User: I have an 87-residue minibinder against YhbI, an uncharacterized HTH-type transcriptional regulator from Bacillus subtilis.

Target: MTESERALLTFEQLFDTSRAIYKKQKKILEIVLEPFDITVLQYLLMFKIHQSGSTPLSKLAMSLDLKPASVTRMTDILYKRQLMNRYDSPDDRRIVMIQLTEEGEELIEKAAVQYAKMGAGLYQKLDTSQLQYLRKLAGSLTKLAEGCSEKSGN

Starting design: SEEEKAFNKFFLDLRIDAENRGKIFSEFIISLVAQALGLKSEEEIIKFFKLVIPAFGKKYGLPTEFTPENFEKFMKILLKRYMKGIN

Structure prediction before any mutation:
């Protein structure tokens, strides 16, 4: 096995472990959302609006890397459930704006609390190697945030 | 814990910020490697990826030369793999 092949094996192990943890995080979110009767994708859409405020439908599609038709269908479903409203932009009536209702904001806040609580339980179930990896990952994310504020292209 | 918060934030940001997704992911991968292997300098990080990319290209039928263009392509392929089947 060459030095390059060994390096690739090492890299692929790190990549696969990280991806496995990321996949578990998605599963946790699915479990959290079950009582609220919304999908992960619907949650991500609502969370984006919660974070940004009232947002153009086209910008939601771009931000989530979804086809506009998919976002339109999801907003229709959430509108019928009284979790979202839509209106024409005052500045350009061709632009459809999406916002959360009070019920939609409450759902997101409750779901985020449960997601944080459930995530703590997941880490207690991780084996030693996964916990070590997660601690290294968290440290890496902190250092990246600090580096990004000062310089690009690292 | 801070580890839980950091990973939850990464999970959400990667999915809701398509404009910056490539940058978020590339910085994550570089930092992951540096932290996991105890690499302290840009030179050490570059040296590691100079070993990885030729073997990766050989294994998957992709460019093997270490260039900025091939590094970007490598990261795009990794991001696609990372996100596949997780939606």
């Amino acid at each position: 096995m060459t030095e390059s092949e060994r390096a690739l094996l090492t890299f692929e192990q790190l990549f696969d472990t990280s991806r496995a943890i990321y996949k578990k995080q998605k599963k946790i979110l699915e479990i959290v959302l079950e009582p609220f009767d919304i999908t992960v994708l619907q949650y991500l859409l609502m969370f984006k609006i919660h974070q940004s405020g009232s947002t153009p439908l086209s910008k939601l599609a771009m931000s989530l890397d979804l086809k506009p038709a998919s976002v339109t269908r999801m907003t229709d479903i959430l509108y019928k459930r009284q979790l979202m409203n839509r209106y024409d932009s005052p500045d350009d009536r061709r632009i459809v704006m999406i916002q959360l209702t009070e019920e939609g904001e409450e759902l997101i806040e409750k779901a985020a609390v449960q997601y944080a609580k459930m995530g703590a339980g997941l880490y207690q179930k991780l084996d030693t190697s996964q916990l070590q990896y997660l601690r290294k990952l968290a440290g890496s994310l902190t250092k990246l945030a600090e580096g990004c504020s000062e310089k690009s292209g690292n | 814990s801070e580890e839980e918060k950091a990973f939850n934030k990464f999970f959400l940001d990667l999915r809701i910020d398509a404009e910056n997704r490539g940058k978020i992911f590339s910085e994550f991968i570089i930092s992951l490697v540096a932290q996991a292997l105890g690499l302290k300098s840009e030179e050490e990080i570059i040296k590691f990826f100079k070993l990885v990319i030729p073997a990766f290209g050989k294994k998957y039928g992709l460019p093997t030369e270490f260039t900025p263009e091939n590094f970007e392509k490598f990261m795009k392929i990794l991001l696609k793999r990372y996100m596949k089947g997780i939606n």

How does the design sit on the target?

Reply: All structures and outcomes here are computed predictions, not assay measurements. The binder has four helices. Helix 1 runs past target Y22, Q25, F47, Y115 and Y123, and the following loop meets target S63 and D65. Helix 2 lies against target F11, L14 and L141. Helices 3 and 4 follow the target's N-terminal helix, covering its A7, L8, F11 and F15.

User: What happens with E4I, N8V and F28I together?

Reply: In helix 1, E4 rests against target A120 and Y123, while N8 hydrogen-bonds to target Q25 and touches Y115. F28, in helix 2, contacts target S18, L137 and L141. Predicted binding is essentially unchanged, so the starting design remains the current lead. I4 meets target G119 and Y123, V8 keeps only Y115, and I28 touches L141 and L144. The new nonpolar contacts may roughly offset those lost.

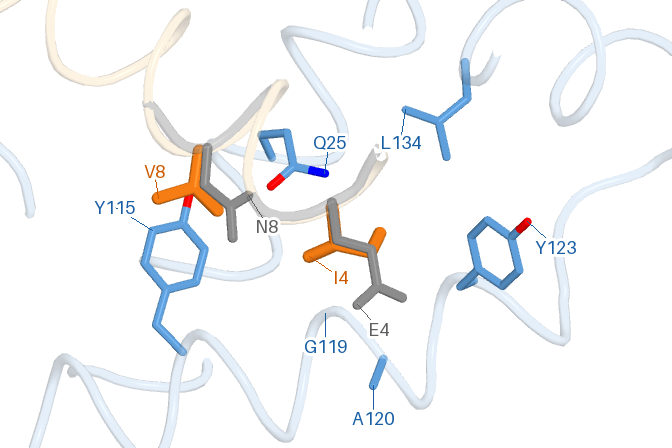
E4I and N8V near target Q25, Y115 and Y123, with old side chains gray, new ones orange and target residues blue. In every panel, a dashed line is a polar contact in that particular model; only those that persist from model to model count as bonds in the text.

User: What about N8Q alone?

Reply: This lengthens the amide side chain that bonds to target Q25. The substitution is predicted to impair binding. Q8 still touches target Y115, but the hydrogen bond goes and the binder shifts. In this background, the extra length probably misplaces the amide.

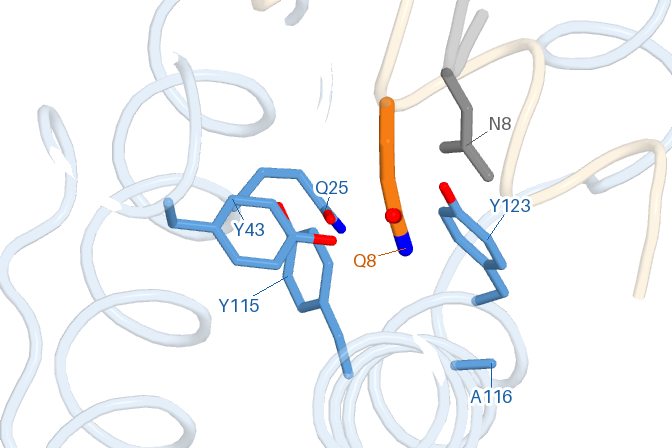
N8Q beside target Q25 and Y115.

User: How do E4F, Y82D and N87E fare?

Reply: E4 touches target A120 and Y123. Y82, in helix 4, nestles among target F15, S18, R19 and Y22 and hydrogen-bonds to S18, while the terminal N87 bonds through its backbone to target K26. The calculation strongly disfavors this variant, and the binder moves. F4 keeps the same neighbors and E87 pairs with target K23, but D82 has no lasting contact. Trading a well-packed ring for a short acid is a plausible cause, though it is not isolated.

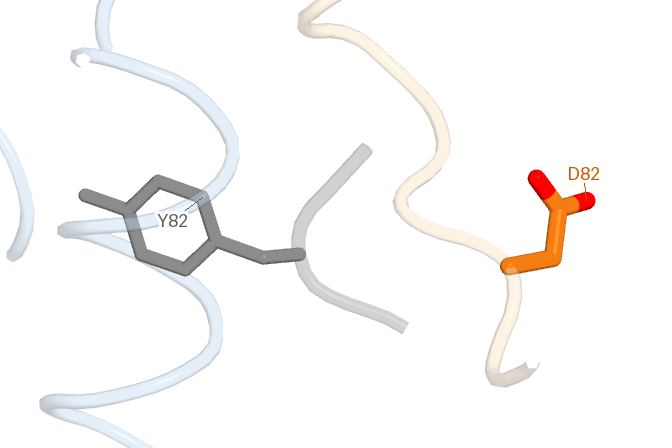
Y82D, with the old binder overlaid on the new pose.

User: And A18K with E27M?

Reply: A18, in the loop after helix 1, shares a backbone hydrogen bond with target S63 and touches D65. E27, in helix 2, leans on target L144. The pair is slightly disfavored by the calculation. K18 adds a salt bridge to target D65 and M27 reaches target C148, but helix 1 loses some packing against target L134 and L141, which may outweigh those gains.

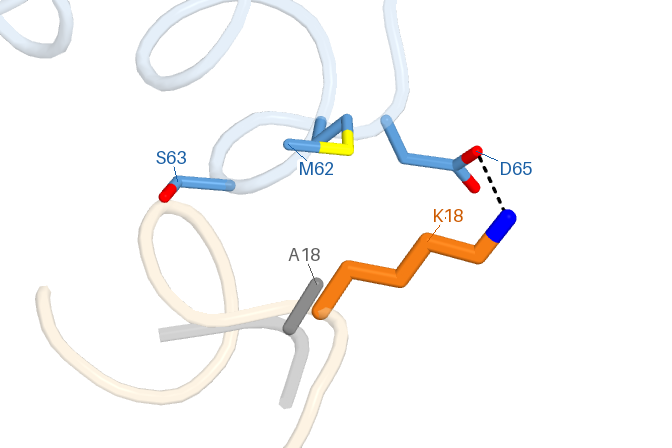
A18K with target M62, S63 and D65.

User: What does F28Y do?

Reply: It adds a hydroxyl to the ring lying against target S18, L137 and L141. This is predicted to impair binding severely. The binder can no longer be placed reliably, so its new contacts are unknown. Since isoleucine was tolerated here alongside other substitutions, the trouble may be a longer, polar-tipped ring in a mostly nonpolar space.

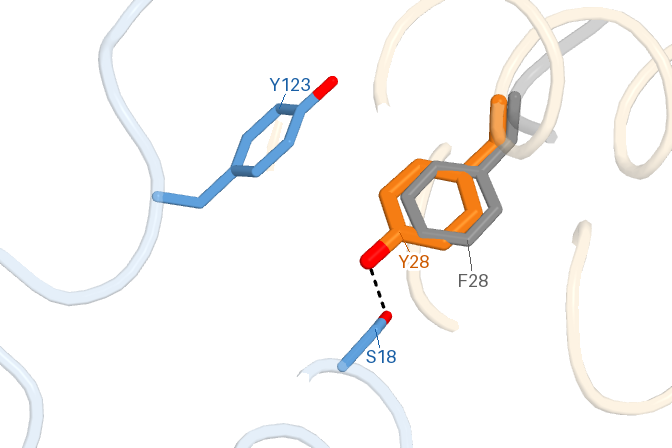
F28Y near target S18 and Y123, with the old binder overlaid on the new pose.

User: What about N8W?

Reply: A bulky indole replaces the small amide next to target Q25 and Y115. The variant is heavily disfavored by the calculation. W8 lies against target Y22 instead, and the binder shifts, taking its E4 away from target A120 and Y123. The original site probably lacks room for tryptophan.

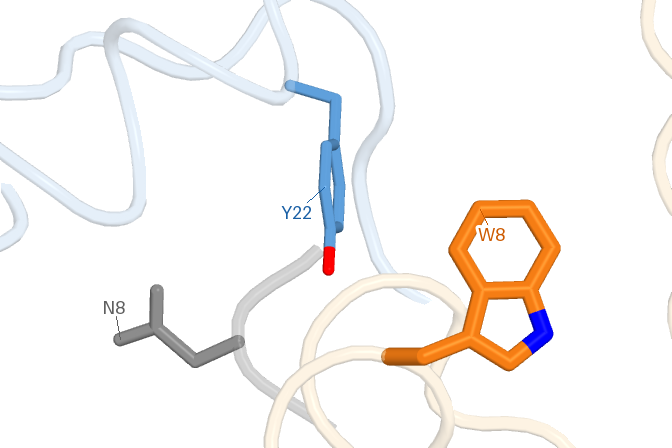
N8W and target Y22, with the old binder overlaid on the new pose.

User: Suppose E4Q, F7H and A18K are combined?

Reply: E4 sits by target A120 and Y123, F7 in helix 1 contacts target I21, L134 and L137, and A18 meets target S63 and D65. Together the substitutions are predicted to improve binding slightly, making this the current lead. Q4 hydrogen-bonds to the target backbone at A116 and A120, H7 retains target I21, and K18 forms its salt bridge with D65. Unlike glutamate, glutamine can donate hydrogen bonds to backbone carbonyls, which may help, but no single substitution can take the credit.

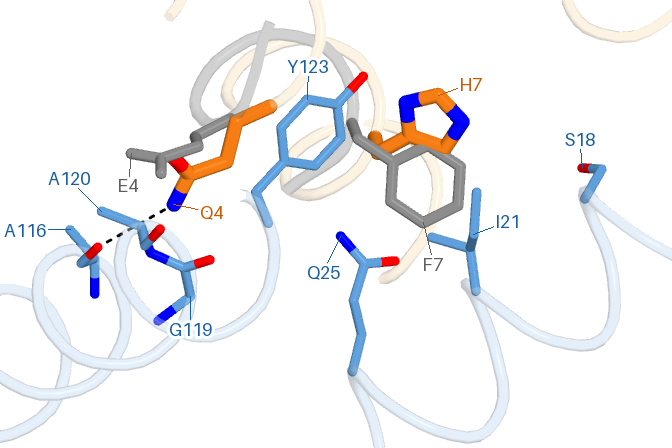
F7H and E4Q among target I21, A116, G119 and A120.

User: From there, what do F11M and Y82F do?

Reply: The binder's F11, in helix 1, spans target Y22, Q25, K26 and L29, and Y82 both packs and hydrogen-bonds at target S18. The calculation shows no real preference, so neither is kept. M11 contacts only target Y22, while F82 preserves the ring's packing without the bonds to S18. This suggests the hydroxyl is dispensable.

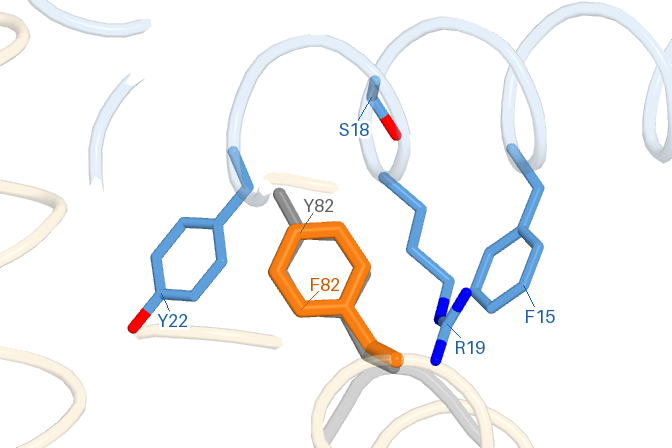
Y82F among target F15, S18, R19 and Y22.

User: And A36E?

Reply: A36, in helix 2, touches target L14. Predicted binding stays about level, and the current lead stands. E36 keeps that contact. Farther off, the binder's H7 gains hydrogen bonds to the target backbone while Q4 loses its own, perhaps an even trade.

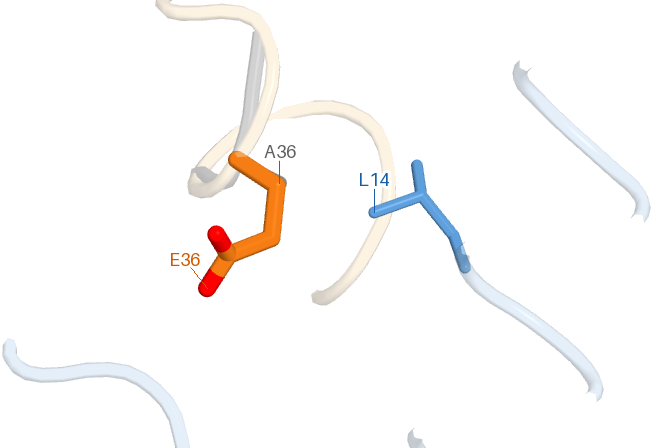
A36E beside target L14, with the old binder overlaid on the new pose.

User: What about N8Q together with I16S and L78M?

Reply: N8 bonds to target Q25, and I16, at the end of helix 1, contacts target L44, F47 and K48. L78, in helix 4, covers target F11 and F15. This variant is favored by the calculation and becomes the current lead. Q8 now hydrogen-bonds to the backbone of target Y115, S16 touches only F47, and M78 keeps leucine's partners. The binder's H7 also gains a bond to target S18, and L12 reaches target Y43. Because N8Q alone was disfavored in the starting design, its effect probably depends on the surrounding substitutions, which may let helix 1 settle differently.

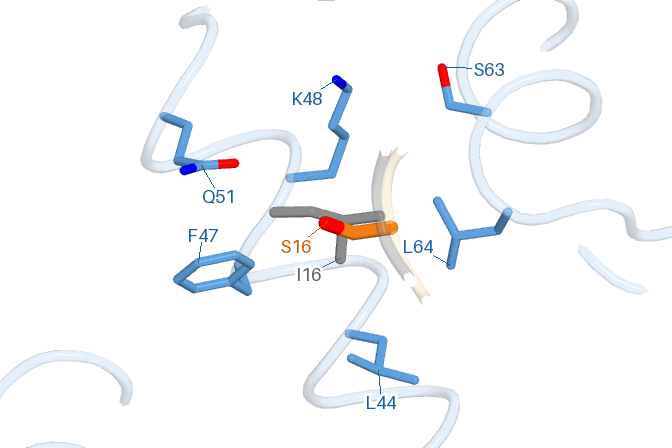
I16S near target L44, F47 and K48.

User: What does H7L do?

Reply: H7 hydrogen-bonds to target S18 and rests against I21. Leucine here is predicted to impair binding, so histidine stays. L7 touches target I21 and Q25, but its side chain cannot hydrogen-bond, and losing the link to S18 is the likely cost.

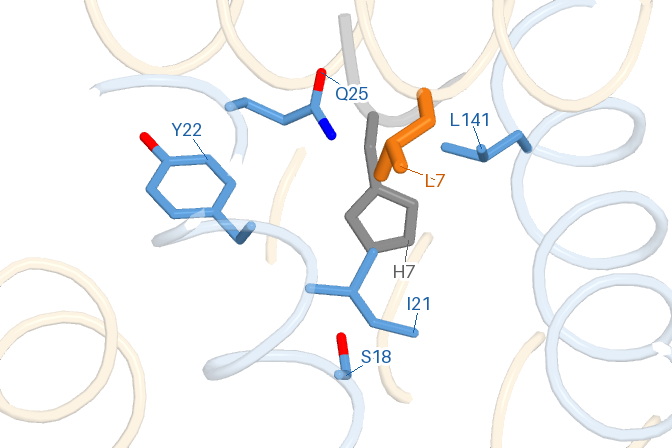
H7L with target S18, I21 and Q25.

User: How about E3L with Y82F?

Reply: The binder's E3, early in helix 1, only grazes target Y123, while Y82 still sits among target F15, S18, R19 and Y22. The calculation slightly favors the pair, and both join the current lead. L3 settles against target Y123, and F82 again keeps its packing without the hydroxyl's bonds. A nonpolar side chain plausibly suits the Y123 ring better than an acid, though neither substitution appears alone.

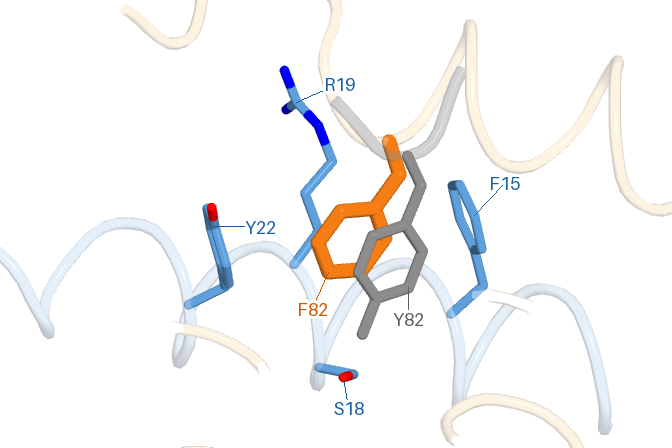
Y82F beside target F15, S18, R19 and Y22.

User: And D13E, S26T and S41T?

Reply: D13, in helix 1, hydrogen-bonds to target Q51. S26 in helix 2 and S41 in a loop have no persistent target partner. The set is predicted to leave binding much as it is and is not carried forward. E13 keeps the bond and adds contact with target F47, while neither threonine engages. These changes are probably too conservative to matter.

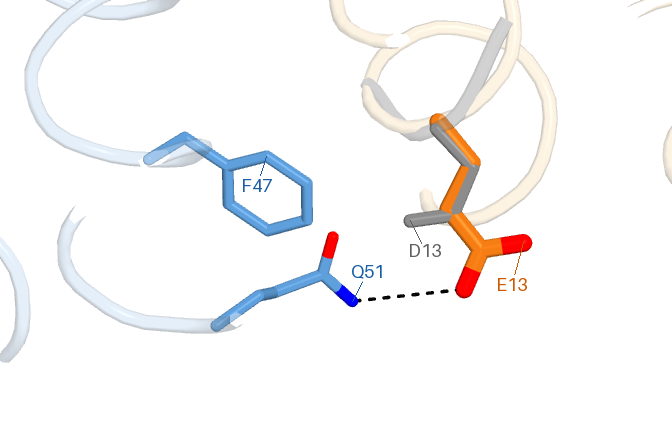
D13E with target F47 and Q51.

User: What happens with F74E?

Reply: F74, in helix 4, lies against target F11. Replacing it is predicted to improve binding slightly, so this variant becomes the current lead. E74 makes no stable contact with the target, and some packing against target L8, L14 and F15 disappears elsewhere. The contacts do not explain the gain.

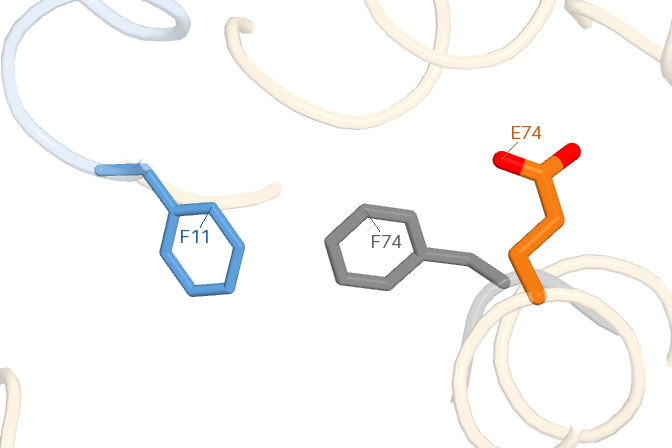
F74E and target F11.

User: What about L12M, K47F and I86Q?

Reply: L12, in helix 1, fits among target Y43, F47 and Y115. K47, in helix 3, just brushes target E146, and I86, in the tail, lies along target R19, Y22 and K23. The calculation strongly disfavors the combination, and it is dropped. No dependable placement emerges. Altering two nonpolar anchors may be responsible, but the three effects cannot be separated.

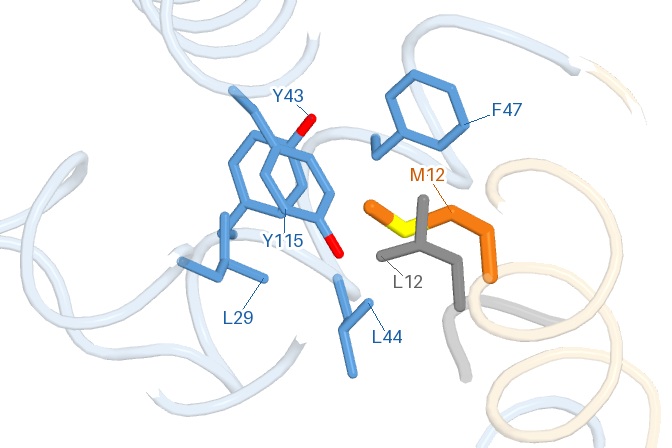
L12M among target Y43, F47 and Y115.

User: And H7L with I29L and Y60R?

Reply: H7 now hydrogen-bonds to target S18 and Y123, I29 in helix 2 touches target F11, and Y60 in helix 3 bonds to target E12. This variant is predicted to impair binding greatly, leaving the current lead in place. L7 makes only packing contacts, with target I21, Y123, L137 and L141. L29 keeps its partner, but R60 forms no lasting pair with E12 despite their opposite charges. The lost hydrogen bonds probably contribute, consistent with H7L alone.

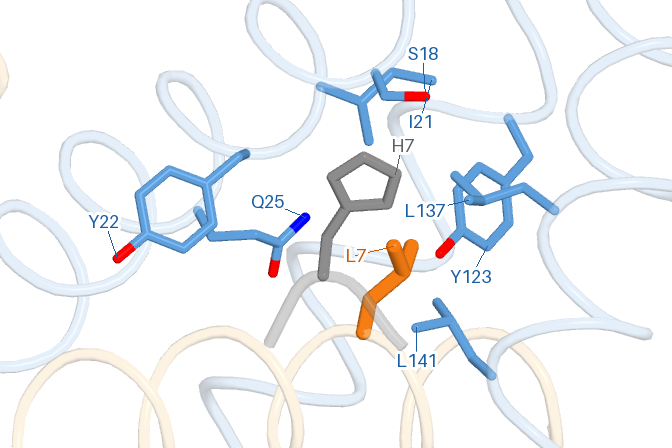
H7L near target S18, I21, Y123, L137 and L141.

User: Which design comes out best overall?

Reply: It is the one carrying E3L, E4Q, F7H, N8Q, I16S, A18K, F74E, L78M and Y82F. The calculation strongly favors it over the start, and its interface is modelled with confidence.

Final design: SELQKAHQKFFLDLRSDKENRGKIFSEFIISLVAQALGLKSEEEIIKFFKLVIPAFGKKYGLPTEFTPENFEKEMKIMLKRFMKGIN

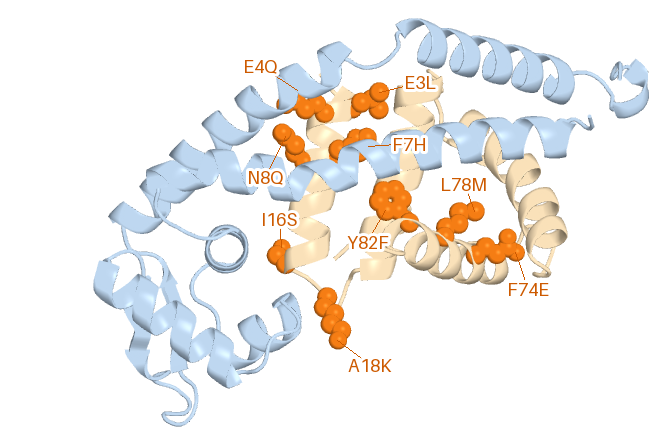
The whole final complex, with the target pale blue, the binder pale orange and side chains that differ from the start as orange spheres.

User: So what does this target want from a binder?

Reply: Along helix 1, the predictions favor well-placed hydrogen bonds amid nonpolar packing. Glutamines at 4 and 8 reach the target backbone at A116 and Y115, and histidine at 7 bonds to target S18 and Y123. Leucines at 3 and 12 and phenylalanines at 10 and 11 meet the target's aromatic rings. Further along, binder D13, D17 and K18 complement target Q51, K48 and D65.

The favored designs also cover the target's N-terminal helix, especially its F11, with nonpolar side chains at binder positions 29, 33, 48, 49, 52 and 78. They keep an aromatic ring at 82, isoleucine at 86, and K59 and Y60 facing target E12. Many of these preferences rest on grouped substitutions or modelled contacts alone.

The predictions argue against tryptophan at 8, tyrosine at 28 and leucine in place of histidine at 7. Less certainly, they warn against an acid at 82, arginine at 60, and changing 12, 47 and 86 together. Extra contacts alone do not ensure better predicted binding, and a substitution disfavored in one background can belong to a favored variant in another.